The target is AmmeMemoRadiSam system protein A from Actinomycetota.

Target sequence: MTAPTPSTTCSATPGWARATGETVNRFRSSVVTAYALDADHRAALLDVAVDTVGRALADGHRVLPDPGDEPALAQAAATFVTLERGEALLGCIGTLQATEPLVVNVARNAWNAAFADPRLPSVTTDDYTVMRVKVSVLSPLSPVKARSWRDVHRVVRPGVDGVLVEAPGHRATLLPSVWEKLPDRGEFLDVLWHKAGLRPRDWLPHTKVRRYTTEELTREGPREPVPG

Starting minibinder sequence: MSVISAIKRALSLPFDKDLNTIQVPMDPARPEDDLKLRIDFGDRSKPDTERGVTVEVRRNGETLSRVTMTAEEWKELVREIR

The two are predicted to dock like this:
Amino acid sequence: MTAPTPSTTCSATPGWARATGETVNRFRSSVVTAYALDADHRAALLDVAVDTVGRALADGHRVLPDPGDEPALAQAAATFVTLERGEALLGCIGTLQATEPLVVNVARNAWNAAFADPRLPSVTTDDYTVMRVKVSVLSPLSPVKARSWRDVHRVVRPGVDGVLVEAPGHRATLLPSVWEKLPDRGEFLDVLWHKAGLRPRDWLPHTKVRRYTTEELTREGPREPVPG
Amino acid sequence: MSVISAIKRALSLPFDKDLNTIQVPMDPARPEDDLKLRIDFGDRSKPDTERGVTVEVRRNGETLSRVTMTAEEWKELVREIR
Repeated sequence: MTAPTPSTTCSATPGWARATGETVNRFRSSVVTAYALDADHRAALLDVAVDTVGRALADGHRVLPDPGDEPALAQAAATFVTLERGEALLGCIGTLQATEPLVVNVARNAWNAAFADPRLPSVTTDDYTVMRVKVSVLSPLSPVKARSWRDVHRVVRPGVDGVLVEAPGHRATLLPSVWEKLPDRGEFLDVLWHKAGLRPRDWLPHTKVRRYTTEELTREGPREPVPG
Repeated sequence: MSVISAIKRALSLPFDKDLNTIQVPMDPARPEDDLKLRIDFGDRSKPDTERGVTVEVRRNGETLSRVTMTAEEWKELVREIR
């Protein structure tokens, strides 16, 4: 039996989940990664995320994997790693640009989510034993042709698109999983604009919007504790 | 809308490791209003006992309130509220 993924996202906390539900969007993106990830690849990425944190807790060292000759793990990809304990976020760090091998990026983001998220305390050995680990693998970023907030609103796909907004001095993204909490396009984009530090619905000179999809991988706890 | 609720929402979003601030609407039912919580995490090269974390409520670019604490104090608050 394949374990179903629980609803696990960087943004899956109370406080955002107040919208009246709309009909579930059944559209699925056809874009994932350049090389498809099979079950062994998904397990390996989750193993790397878990092991990177566990080894750092055990001996203080960050160990980055060698991608070897496996094209799916060696392909350049961007990821976010999310660590949760129950409904509490323990960390959520990622990168948007695909500049290093997928498996290396996962390890780095896992370490940063556990120990270098400036918002959150470091993960403890007690957290590690029970925490949920999520790896979101991003598709390449695609430009959204837009000259205004309204243009973006018209084309963004609920339940599908992660969206990145950038302008001089302003940058933010929301992962596709955030739609679970913010199913309304206006609300989703307004939160994104706030997160970027932009005035509501503003369009500064040189504003760029890009979108992406994700494949989300999840490993539930509990697991073997960090040795003593 | 409470400051604690807005902090929880800010903590629920992905964090870009290259940024040092996060902002969320104070009222999630009215995100089109220009009333937001802004958190600045300070100089991350300093130890948590010295790094200042600043929480502001801002409206139309103007600071209505501001509180600064050490990152150590901030993280203890986070443990209490999450």

All structures and binding effects here are computed, not measured, and may be mistaken.

The first step makes the replacement F15M in a binder loop. F15 forms a backbone-to-backbone hydrogen bond with target C92 and rests against target I93, P118 and R119. The change is predicted to boost binding, and this variant becomes the working design. M15 keeps the bond to C92, adds one to the backbone of target G94, and still contacts I93 and R119. A flexible side chain may let the two backbones align better than a rigid ring does.

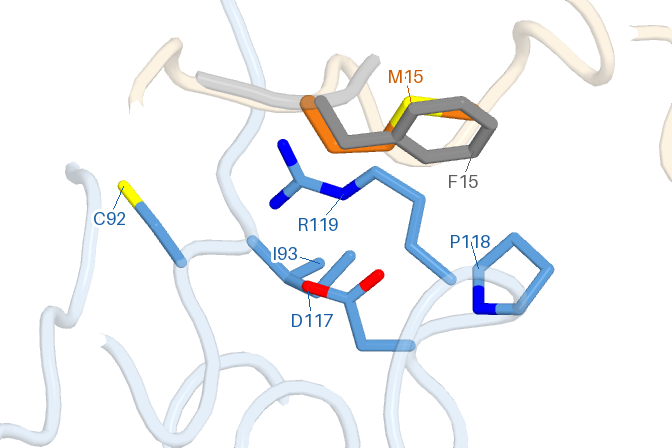
F15M beside target C92, I93, P118 and R119, with the old side chain gray, the new one orange and target residues blue. Each close-up shows one of several predicted models, with close polar atoms joined by dashes; the text follows the consensus of the predictions, so the two can differ.

The next step pairs L13H with R79K. The binder's loop residue L13 hydrogen-bonds through its backbone to target R119, while R79, in its second helix, lies against target P121. The pair underperforms in silico and is dropped. Both contacts survive, and H13 also reaches target K195, so the contacts offer no clear explanation.

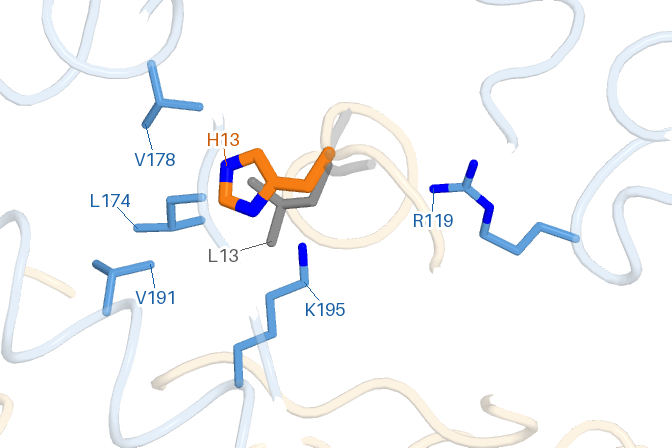
L13H near target R119, V178 and K195.

P25D and D34E follow. P25, in the binder's first strand, sits against target H194, and the loop residue D34 meets target R199 and P200. This variant is expected to be a much weaker binder and is discarded. It cannot be placed reliably on the target. Putting a charge where proline made a nonpolar contact could be costly, but either replacement may be responsible.

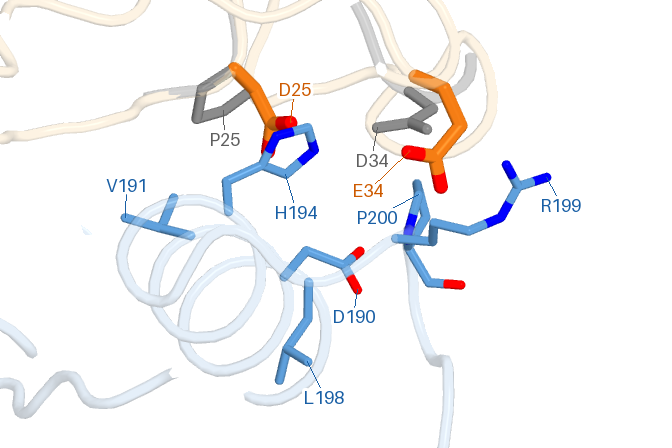
P25D and D34E, overlaid on the earlier design's pose, near target H194, R199 and P200.

P31G alters a binder loop residue that leans on target D190 and hydrogen-bonds through its backbone to target H194. The replacement is computed to be strongly unfavorable, so P31 stays. G31 makes no lasting contact, and binder D34 loses target P200, although binder L11 gains target L120. Proline restricts the backbone and glycine frees it, so the loop probably no longer holds its binding shape.

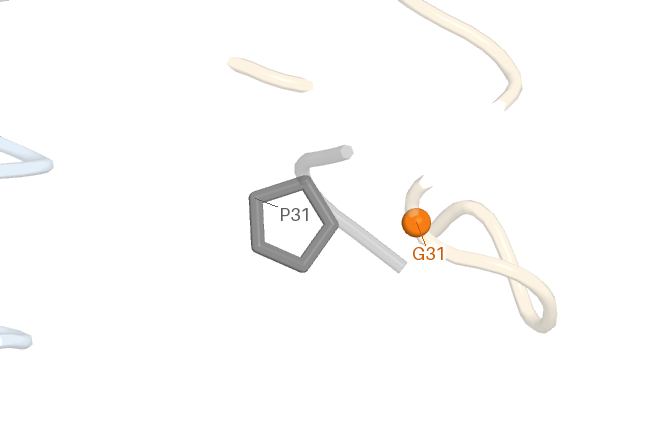
P31G, with the old binder superimposed on the new pose.

The next step combines L11D and D34W. L11, in the binder's first helix, contacts target R119, and D34 lies against target R199 and P200. Predicted binding diminishes sharply, and neither replacement is kept. No dependable model of the complex emerges. Aspartate may be a poor partner for the nonpolar stem of R119, or tryptophan may be too bulky for its site.

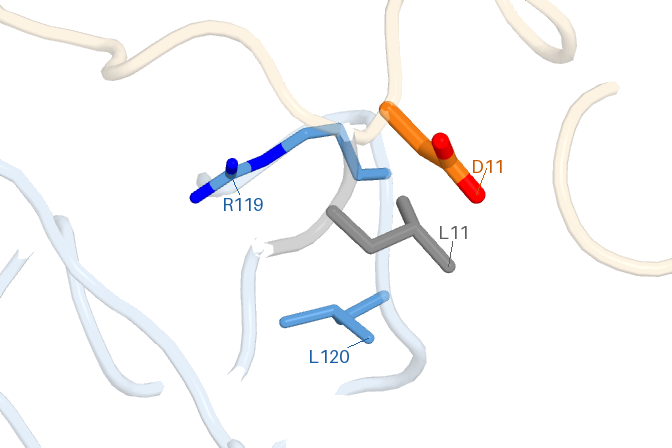
L11D beside target R119 and L120.

D34I is then tried with V78Y. Binder D34 contacts target R199 and P200, and V78, in the second helix, touches target P121. The variant underperforms by a wide margin in silico and is set aside. Y78 hydrogen-bonds to the backbone of target L89 and contacts target L120 and P121, but I34 finds no stable partner and the binder shifts. Despite some new contacts, binder A10 loses its bond to target R119, and binder M15 loses target C92 and I93. The gains apparently cannot repay this disturbance.

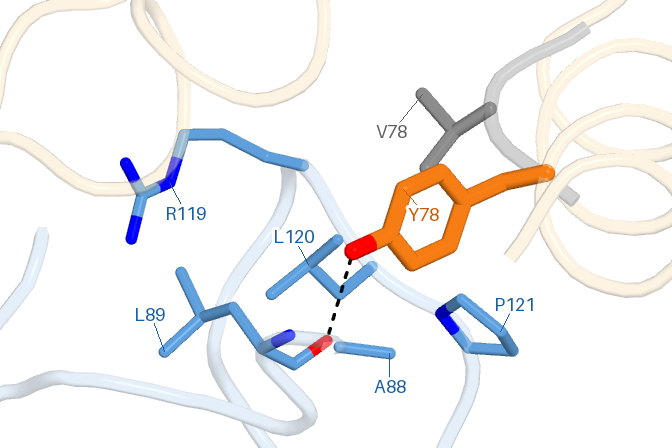
V78Y near target L89, L120 and P121.

D18Q and K36Y come next. The binder's loop residue D18 only grazes target R171, whereas K36, in its second strand, lies along target H194 and hydrogen-bonds to the backbone of target L198. Together they are computed to be highly unfavorable, leaving the working design unchanged. The binder's placement becomes uncertain. Tyrosine may be unable to mimic lysine's flexible reach to a backbone oxygen, though D18Q could also contribute.

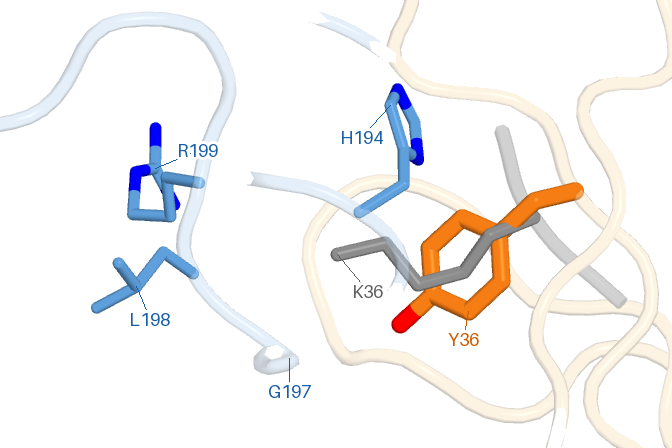
K36Y, overlaid on the earlier design's pose, near target H194 and L198.

Another step changes two binder loop positions with L19V and F41Y. L19 brushes target R171, and F41 nestles against target P118 and R119. A far weaker binder is expected, and the pair is rejected. Without a reliable pose, the cause is open. One possibility is that tyrosine's added hydroxyl is buried without a hydrogen-bond partner.

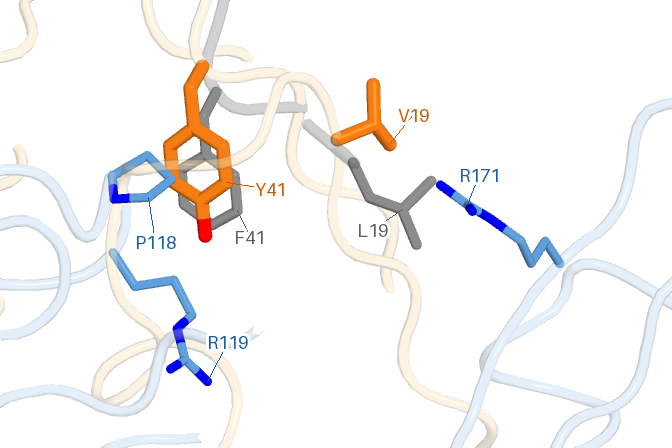
L19V and F41Y, overlaid on the earlier design's pose, near target P118, R119 and R171.

P14I is next combined with the reversion M15F. Binder P14 rests on target F80 and L175, its backbone bonding to target K195. Binder M15 pairs with the backbones of target C92 and G94 and contacts target I93 and R119. The combination is predicted to diminish binding greatly and is not adopted. I14 makes only glancing contacts, and F15 retains just the bond to G94. Phenylalanine was already the poorer choice, and removing proline probably unsettles the loop further.

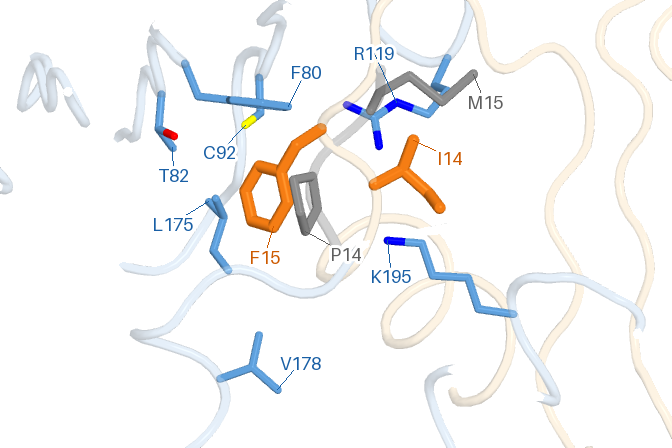
P14I and M15F among target F80, C92, R119, L175 and K195.

E32Q removes the charge from a binder loop residue in marginal contact with target P200. The result is essentially neutral in silico, so the working design keeps E32. Q32 skims target D190, P200 and R201, and the backbone of binder D33 gains a hydrogen bond to target H194. These peripheral adjustments seem too small to matter alone.

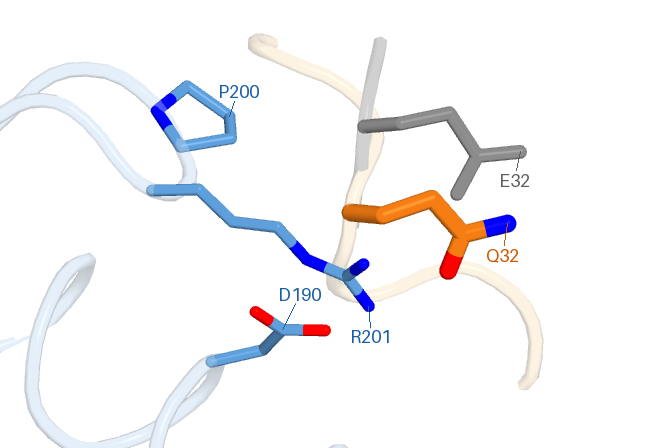
E32Q near target D190, P200 and R201.

The following step joins E32Q to A10S. Binder A10, in the first helix, bonds through its backbone to target R119, while E32 grazes target P200. This variant outperforms the working design in silico and takes its place. S10 keeps the bond, Q32 and D33 behave as in the preceding step, and binder P31 gains contact with target E187. Since E32Q alone was neutral, the benefit likely comes from serine or from the combination, although serine's own contacts do not reveal why.

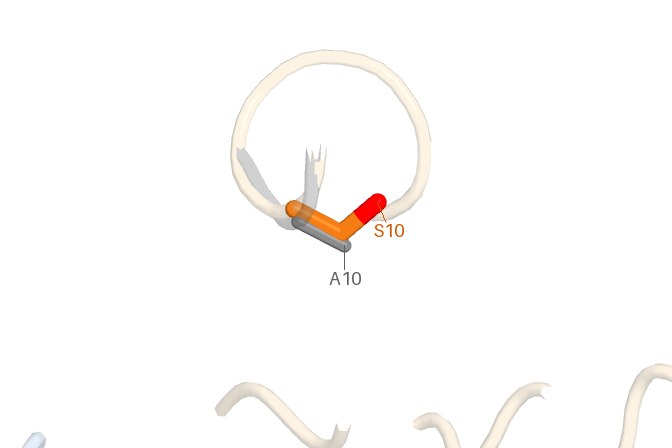
A10S in the binder.

P31G is now tested in this background, where binder P31 touches target E187 and D190 and its backbone bonds to target H194. The computed effect is strongly unfavorable, and proline is retained. G31 has no persistent contact, and binder Q23, P25 and D33 lose their respective contacts with target K195, V191 and H194. Such scattered losses suggest that proline organizes the whole segment.

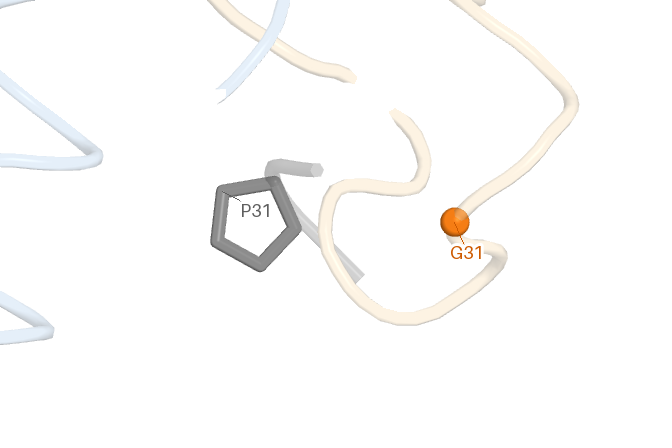
P31G, with the earlier binder laid over the new pose.

M15H and P28A make up the next step. Binder M15 bonds to the backbones of target C92 and G94 and lies against target I93, P118 and R119, while the binder's loop residue P28 just reaches target E187. The variant is expected to be a much weaker binder and is abandoned. H15 loses the G94 bond, A28 makes no consistent contact, and binder Q23, P25 and P31 each lose a partner. Histidine's ring may hinder backbone pairing as phenylalanine's seems to, and P28A may loosen its own loop.

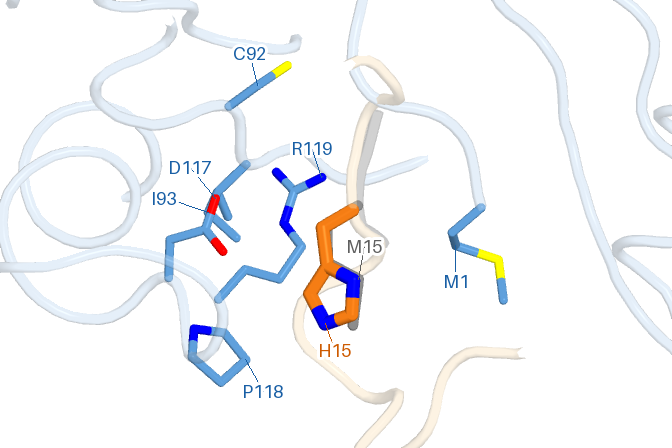
M15H beside target C92, I93, P118 and R119.

P31W is then paired with R79K. Binder P31 contacts target E187 and D190 and bonds to target H194, and binder R79 rests on target P121. The pair is predicted to diminish binding and is not carried forward. K79 still meets P121, and W31 keeps D190 and H194 but not E187, while binder P25 loses target V191. Tryptophan may only partly preserve the loop's shape, though its effect cannot be separated from that of R79K.

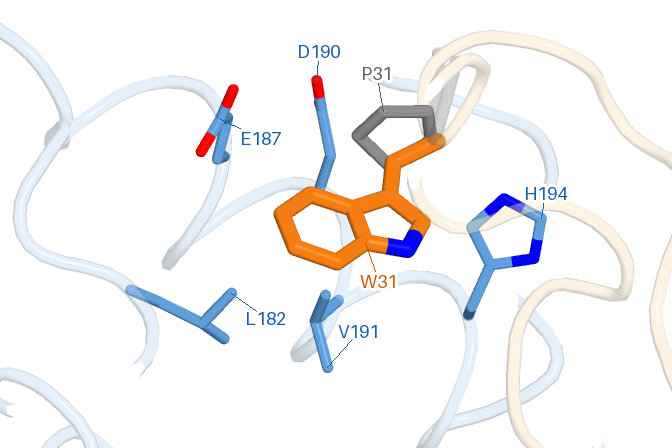
P31W near target E187, D190 and H194.

Q23E and D33Y follow. Q23, in the binder's first strand, lies against target K195, and the backbone of binder D33 bonds to target H194. In silico the variant underperforms severely, so the working design stands. E23 only skirts target H194, K195 and G197, Y33 trades the bond for faint contact with target P200, and binder P31 loses target E187. Placing an acid near lysine does not guarantee a salt bridge, and here the loss of close fit probably dominates.

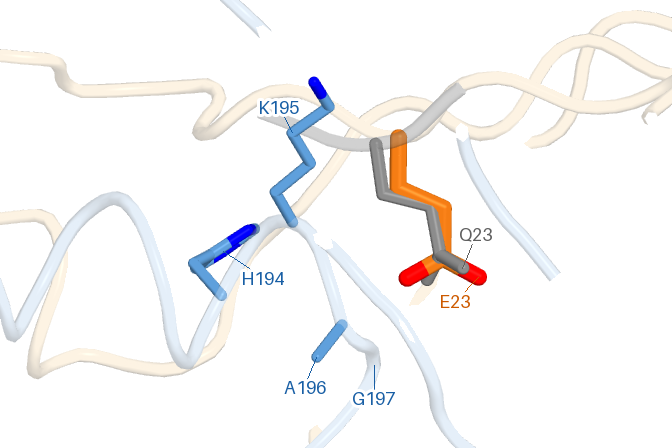
Q23E beside target H194, K195 and G197.

I22V shortens a residue in the binder's first strand that lightly touches target R119. Weaker binding is predicted, and I22 stays. V22 actually makes fuller contact with R119, so the interface does not explain the result. The missing methyl group might matter for packing within the binder.

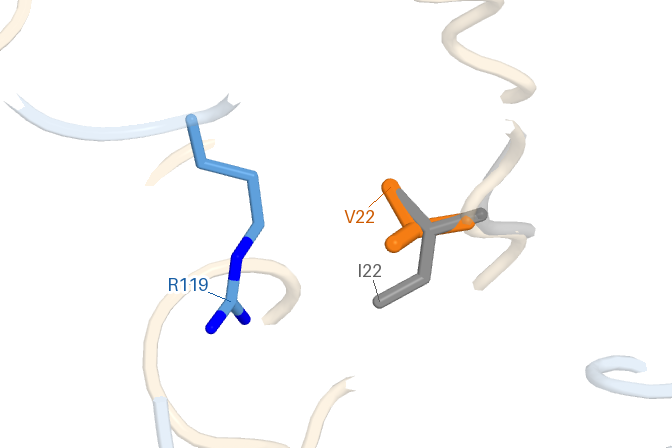
I22V beside target R119.

The next step combines L11I and L19D. Binder L11 rests against target R119, and binder L19 is at the edge of contact with target R171. The pair is computed to be favorable and enters the working design. I11 now lies against target L120, and binder R82 exchanges contact with target A88 for target P121. D19 still only brushes R171. Isoleucine may fit its nonpolar neighbor better, and aspartate may attract the arginine from a distance, but neither is tested alone.

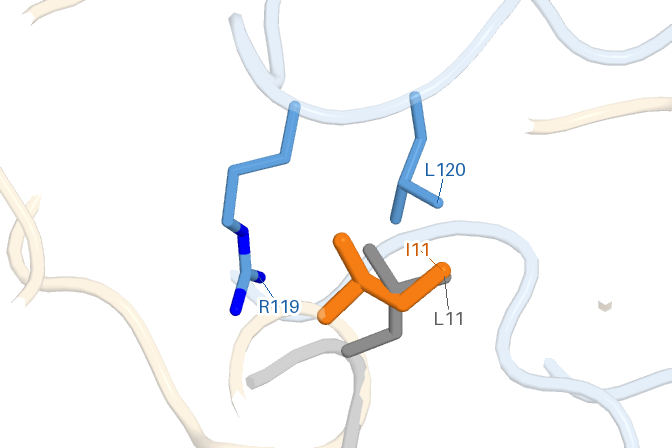
L11I beside target R119 and L120.

S10M is then tried with Q32I. Binder S10 bonds through its backbone to target R119, and binder Q32 grazes target D190 and P200. This variant is expected to be a weaker binder and is not kept. M10 preserves the bond and adds packing against R119, I32 lightly touches P200, and binder D34 loses target R199. Although other contacts appear, hydrophobic side chains may be ill suited to these apparently exposed sites.

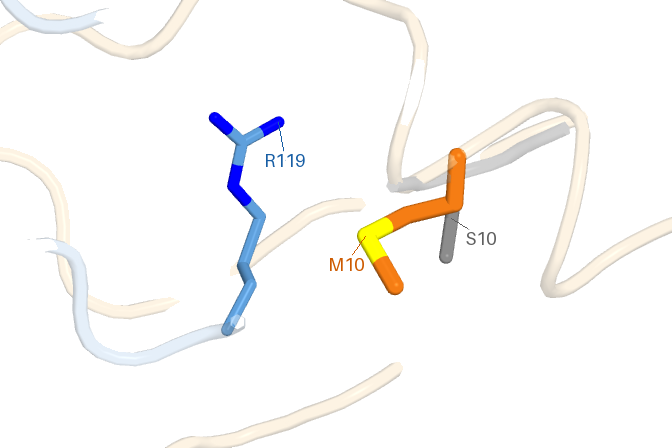
S10M beside target R119.

The best design overall carries A10S, L11I, F15M, L19D and E32Q. It far outperforms the starting design in silico, and its interface is modelled with confidence.

Final sequence: MSVISAIKRSISLPMDKDDNTIQVPMDPARPQDDLKLRIDFGDRSKPDTERGVTVEVRRNGETLSRVTMTAEEWKELVREIR

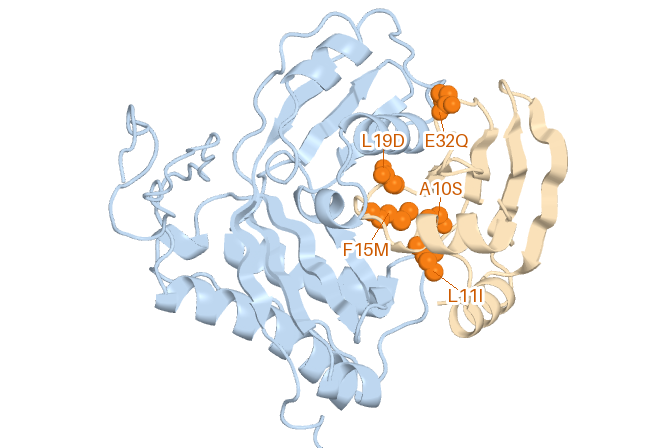
The final complex, with the target pale blue, the binder pale orange and side chains that differ from the start as orange spheres.

The predictions favor a binder whose loop pairs with the backbone of target C92 and G94. Flexible methionine suits binder position 15, flanked by P14 against target F80 and L175 and by D16 in a salt bridge with target R171. Along target P118 to P121, the favored binder supplies nonpolar packing from I11 and F41, a hydrogen bond from W74, and the long side chains of R44, K75, R79 and R82. Around target H194 to P200, it keeps P25, D34, the hydrogen-bond donor K36 and especially the rigid P31. Serine at binder position 10, aspartate at 19 and glutamine at 32 are favored too, though each entered as part of a pair.

The predictions argue most directly against glycine at binder position 31, phenylalanine at 15 and valine at 22. Paired replacements also counsel caution about histidine at 15, hydrophobic residues at 10 and 32, and any of the tested substitutes for D34. Overall, they favor preserving loop shape and backbone hydrogen bonds over adding bulk to win extra contacts.